# Fitting a nanobody to a thioredoxin-like domain

A surface that mixes exposed hydrophobic groups with carboxylates poses a chemical problem: a binder must cover the former without depriving the latter of polar partners. The site examined here, on a thioredoxin-like fold domain-containing protein from unclassified Planctomycetota, was of this kind. Every structure and outcome below reflects a computed view of the interface, not a laboratory measurement.

Target sequence: MTVAIFGKEDCQICKAARKKIAFFLGKWGLSGKVATKFYDMSTVDGMAEGAFHDVLEIPTTIIFAGEKSLARWEGKLPPSSELGAHLQNSLK

Starting nanobody: QVQLQESGGGLVQAGGSLRLSCAASGTSISDYNMGWYRQAPGKERELVAGINTGGIAVYADSVKSRFTISRDNAKNTVYLQMNSLKPEDTAVYYCAAQYRGRLGWRYWGQGTQVTVSS

Residues were numbered sequentially along each chain, not by an antibody scheme. All mutations were made in the nanobody, each time on the best design so far, termed the template.

## 1. V to F at position 58

V58, in CDR2, rested against target A48. The mutant's affinity was estimated to be lower than the template's. No reliable binding geometry emerged; the ring may have been too bulky to lie against the target helix.

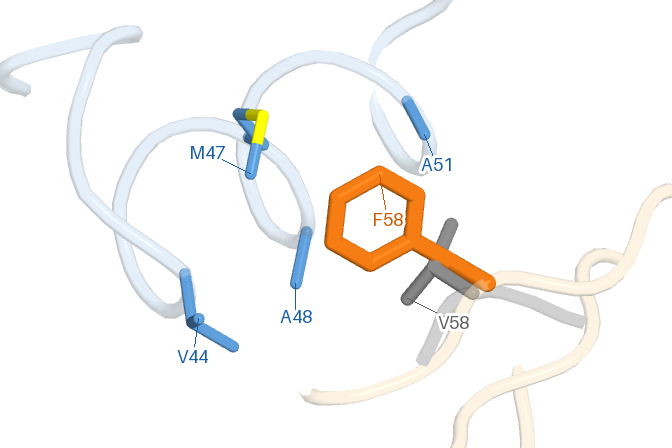
V to F at position 58 near target V44, M47, A48 and A51, with the old side chain gray, the new one orange and target residues blue. The close-ups each come from a single predicted structure, whose polar contacts are dashed; the discussion ignores those that don't recur across predictions.

## 2. G to R at position 54, Q to K at 98, W to Y at 105

G54 had no consistent partner, Q98 hydrogen-bonded to target E49, and W105 lay against target F52. This mutant was predicted to bind worse. Its placement was uncertain, and no single mutation could be blamed.

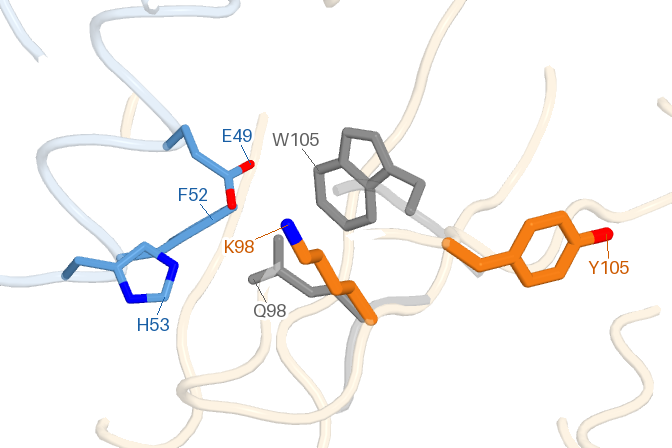
Q to K at position 98 and W to Y at 105, superimposed on the template's pose, with target E49, F52 and H53.

## 3. N to I at position 33, G to T at 50, G to E at 101

N33 packed against target F52, which G50 grazed, while G101 skirted target H53, F64 and E67. Our model estimated that these mutations diminished binding. It gave no dependable complex, so their effects remained unresolved.

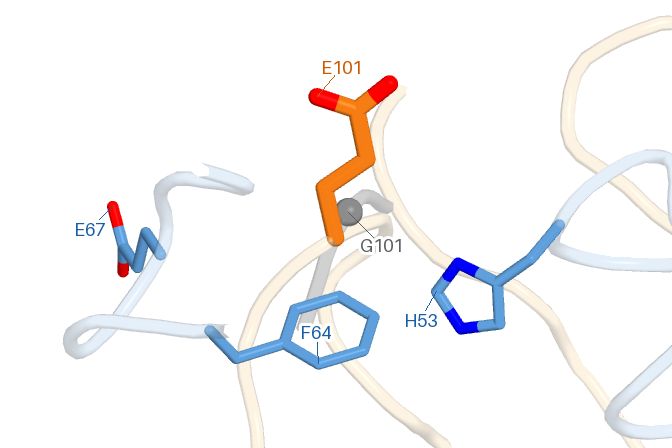
G to E at position 101, superimposed on the template's pose, with target H53, F64 and E67.

## 4. M to F at position 34

M34, in CDR1, made only marginal contact with target F52. Estimated affinity rose, and the mutant became the template. F34 remained equally peripheral, but nanobody V58 now also packed against target M47. The benefit was plausibly indirect, arising from altered packing within the nanobody.

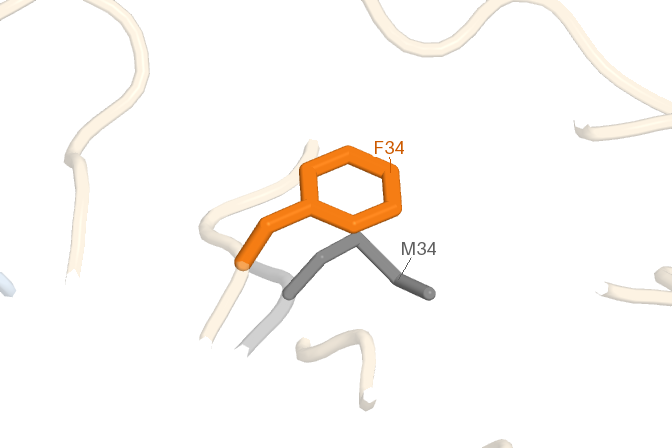
M to F at position 34, with no target residue near enough to draw.

## 5. Y to T at position 59

Y59, in CDR2, brushed target V44 and M47. The mutant was expected to bind about equally well and was not retained. T59 still grazed target V44, suggesting that the ring had contributed little.

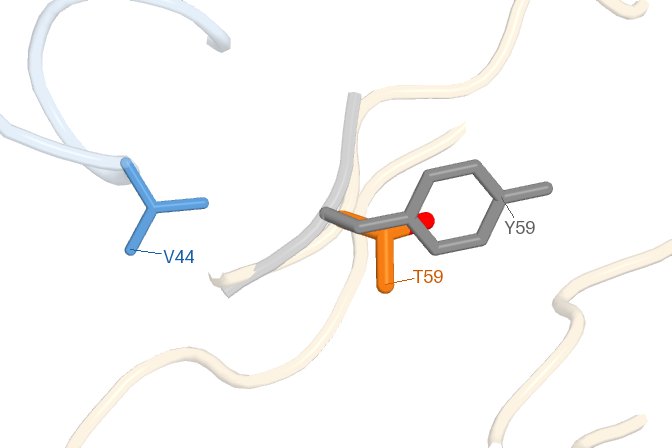
Y to T at position 59 beside target V44.

## 6. G to T at position 104

G104, in CDR3, lightly touched target E49. In our model, the mutation weakened binding. No convincing arrangement was found; in this template, the loop may have accommodated a branched residue poorly.

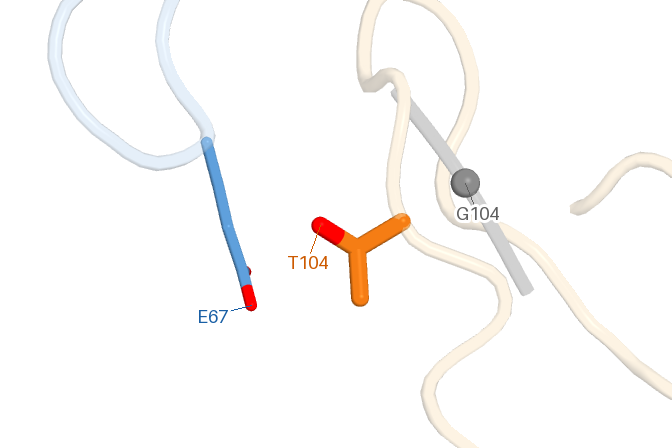
G to T at position 104 beside target E67.

## 7. V to L at position 58

V58 now lay against both M47 and A48 of the target. The mutant's estimated affinity fell far below the template's, and its orientation was uncertain. Together with the phenylalanine result, this implied a space that suited valine but not larger hydrophobic groups.

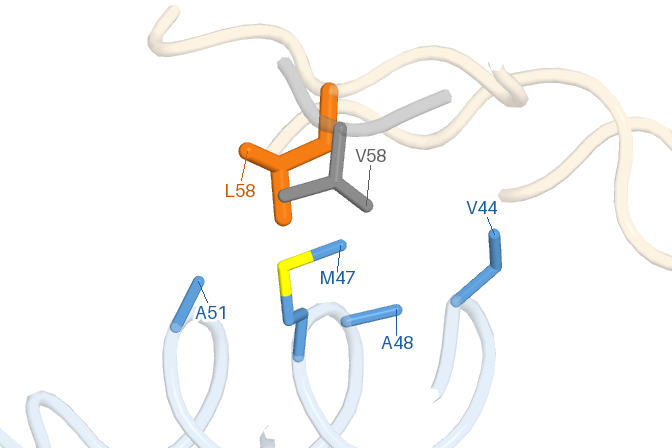
V to L at position 58 near target V44, M47, A48 and A51.

## 8. L to K at position 103

L103, in CDR3, nestled among target T2, Y39, E49 and F64. The mutant was predicted to bind far worse and could not be placed reliably. Partly burying a charge among aromatic rings was a likely cost, despite the nearby glutamate.

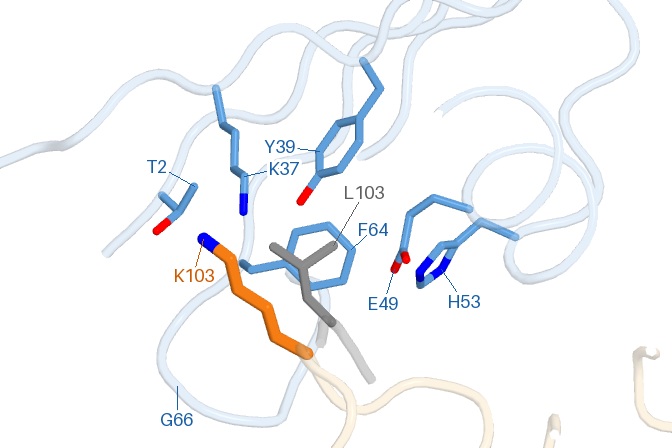
L to K at position 103, superimposed on the template's pose, with target residues including T2, Y39, E49 and F64.

## 9. W to Y at position 105

W105, in CDR3, leaned on target F52. Our model estimated that the mutation boosted binding, and it was carried forward. Y105 kept the aromatic contact, and nanobody Q98 now reached target F52 too, perhaps because the smaller ring left it room. Mutant 2 had thus contained a mutation that could be useful.

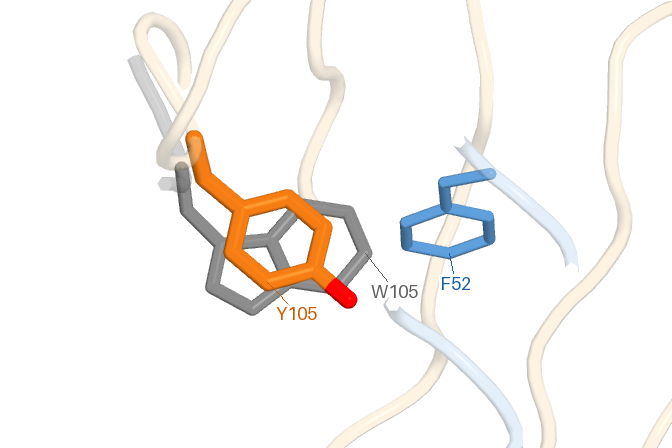
W to Y at position 105 beside target F52.

## 10. Q to K at position 98

Q98, in CDR3, hydrogen-bonded to target E49 and touched target F52. Affinity was estimated to be lower than the template's. K98 formed a salt bridge with that glutamate and kept the ring contact, but nanobody L103 lost its packing against target E49. The ion pair apparently did not repay the cost of accommodating lysine.

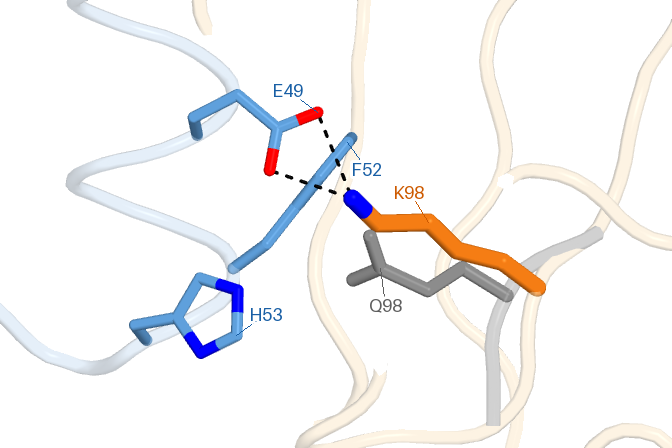
Q to K at position 98 near target E49, F52 and H53.

## 11. G to R at position 54, Y to H at 59, G to T at 104

G54 lacked a stable contact, Y59 skimmed target V44 and M47, and G104 grazed target E49. This mutant was predicted to bind better and became the template.

R54, in CDR2, formed a salt bridge with target D54, while H59 stayed peripheral. In CDR3, L103 and T104 gained backbone hydrogen bonds to target E67. In exchange, R102 lost its salt bridge to that residue, and Q98 and L103 ceased packing against target F52 and E49, respectively. The new polar contacts presumably outweighed these losses, although no mutation could be credited individually. Threonine at 104 had been unfavorable alone on an earlier template, so its effect may have depended on context.

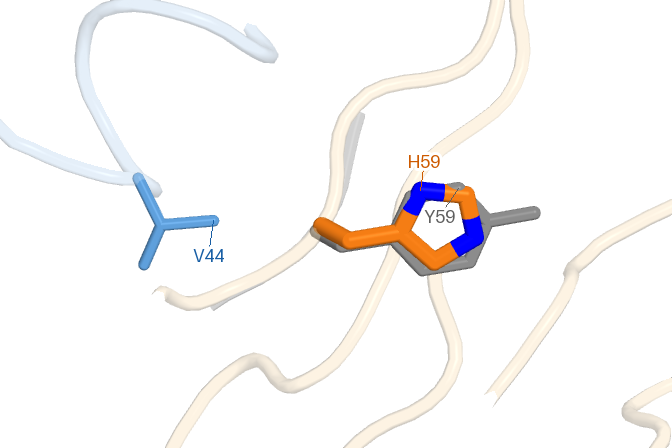
Y to H at position 59 beside target V44.

## 12. G to A at position 101

G101, in CDR3, only skirted target H53, F64 and E67. Our model estimated that the mutation sharply diminished binding. A101 kept those light contacts, but the nanobody shifted, and its L103 and T104 lost their backbone hydrogen bonds to target E67. Glycine probably permitted a loop shape that an added methyl group disturbed.

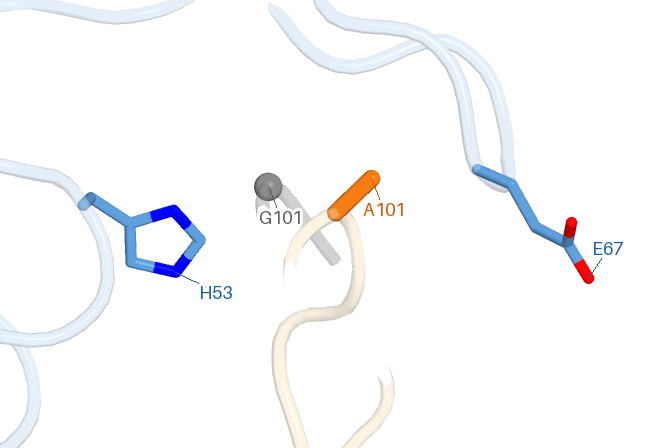
G to A at position 101 near target H53 and E67.

## 13. G to R at position 50, I to E at 51, R to S at 102

G50 and I51 scarcely reached target F52, whereas R102 made a backbone hydrogen bond to target H53 and lay against target E67. Estimated affinity was far lower than the template's. No trustworthy complex emerged, so the new CDR2 charges and the shortened CDR3 side chain all remained possible causes.

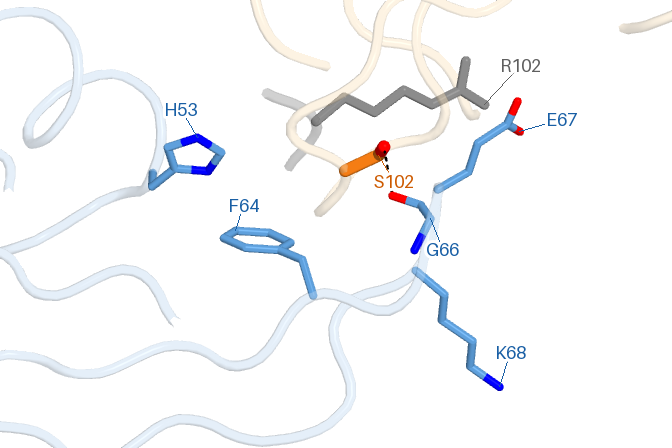
R to S at position 102 near target H53, F64, G66, E67 and K68.

## 14. N to W at position 33

N33, in CDR1, sat against target F52. The mutant was expected to bind much worse, and its binding geometry was unresolved. An indole may have crowded a ring already bordered by nanobody N52 and Y105.

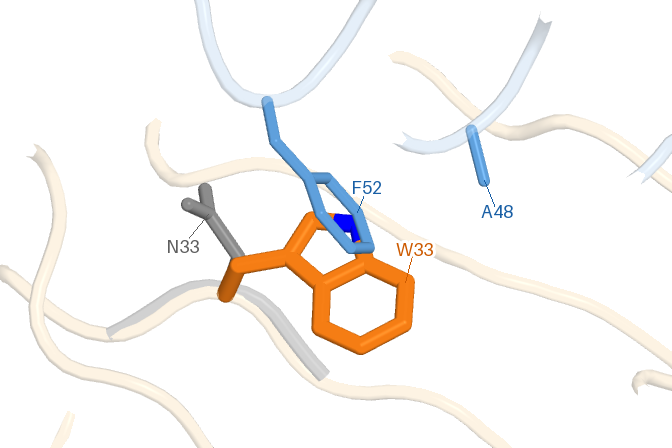
N to W at position 33, superimposed on the template's pose, with target A48 and F52.

## 15. H to Y at position 59

H59 brushed target V44 and M47. Our model estimated that this reversion left binding essentially unchanged, and the template kept histidine. Tyrosine made the same glancing contacts, suggesting that the gain in mutant 11 came from position 54, position 104 or both.

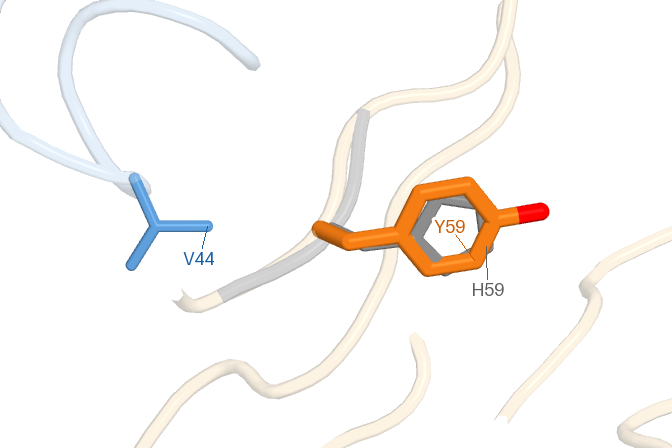
H to Y at position 59 beside target V44.

## 16. Q to R at position 98

Q98 still hydrogen-bonded to target E49. The mutant's estimated affinity was close to the template's, and glutamine stayed. R98 formed a salt bridge with target E49 and packed against target F52. As with lysine, pairing charges brought no net benefit, possibly because of the cost of removing their water.

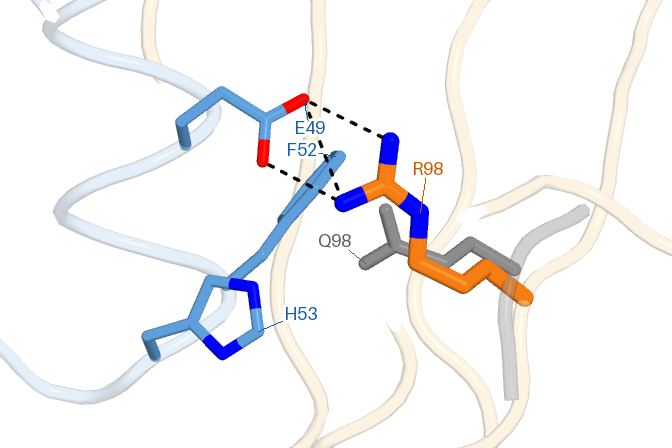
Q to R at position 98 near target E49, F52 and H53.

## 17. L to T at position 103

L103 lay against target F64 and made a backbone hydrogen bond to target E67. The mutant was predicted to bind worse. T103 kept both contacts and added a hydrogen bond to that glutamate, but nanobody T104 lost its own, and nanobody N52 no longer packed against target A51. Leucine's larger nonpolar surface may have seated the loop better.

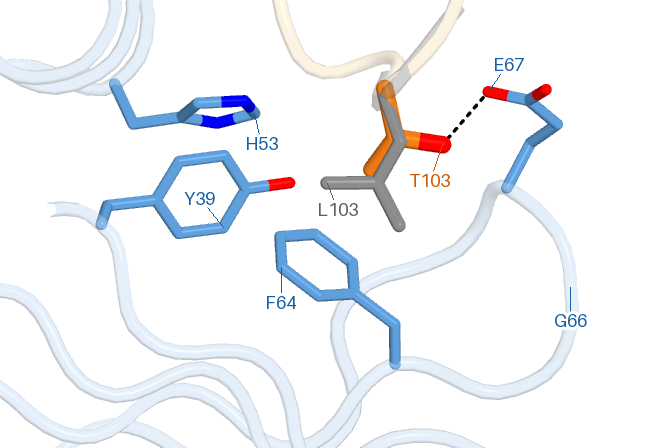
L to T at position 103 near target Y39, H53, F64, G66 and E67.

## 18. L to S at position 103

The same leucine, contacting target F64 and E67, was changed to serine. Our model estimated a large loss of binding. S103 still touched target F64 and hydrogen-bonded to the backbone of target G66, but the backbone bonds to target E67 disappeared, as did the bond from nanobody Q98 to target E49. A small polar residue seemed unable to hold CDR3 in place.

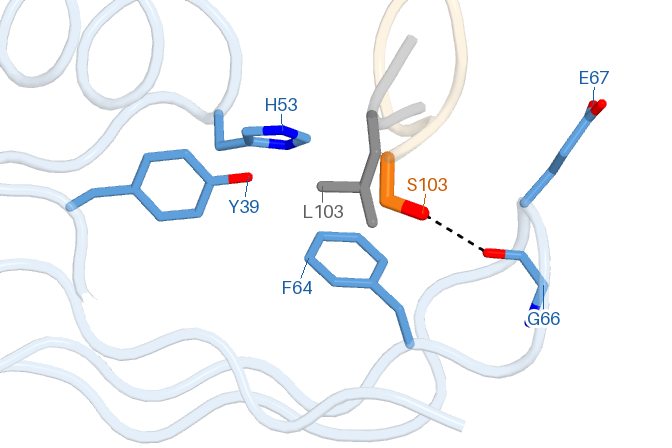
L to S at position 103 near target Y39, H53, F64, G66 and E67.

## The final design and the demands of the site

The best design was mutant 11, which combined M to F at position 34, G to R at 54, Y to H at 59, G to T at 104 and W to Y at 105. Its interface was modelled with confidence, and it was predicted to bind far better than the starting nanobody.

Final sequence: QVQLQESGGGLVQAGGSLRLSCAASGTSISDYNFGWYRQAPGKERELVAGINTRGIAVHADSVKSRFTISRDNAKNTVYLQMNSLKPEDTAVYYCAAQYRGRLTYRYWGQGTQVTVSS

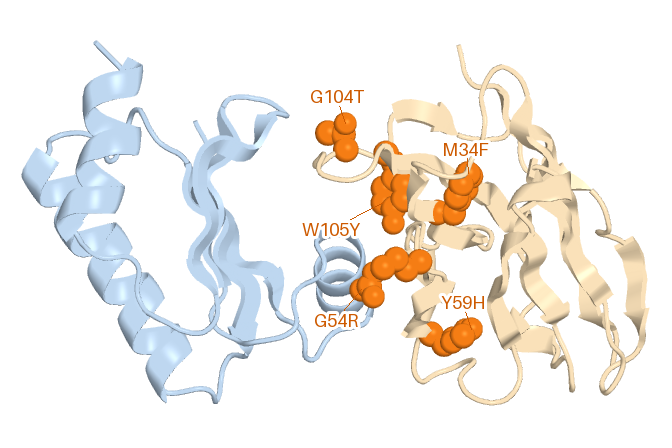
The final complex, with the target pale blue, the nanobody pale orange and side chains differing from the start as orange spheres.

The predictions favored closely fitted packing over the target's helical face. Framework L47 and A60 covered target V44, and the compact V58 met target M47 and A48. Target F52 was bordered by nanobody N33, N52 and Y105, with tyrosine preferred to tryptophan at 105 and F34 apparently helping indirectly.

For the target's carboxylates, the favored design offered R54 to D54, neutral Q98 to E49, and the backbone of L103 and T104 to E67. That loop appeared to need glycine at 101 and hydrophobic leucine at 103, against target F64, while nanobody R102 made a backbone hydrogen bond to target H53. Position 59 was tolerant. The predictions argued against extra bulk at nanobody positions 33, 58 and 101, polar or charged residues at 103, and lysine at 98. A new salt bridge or hydrogen bond did not by itself ensure better predicted binding.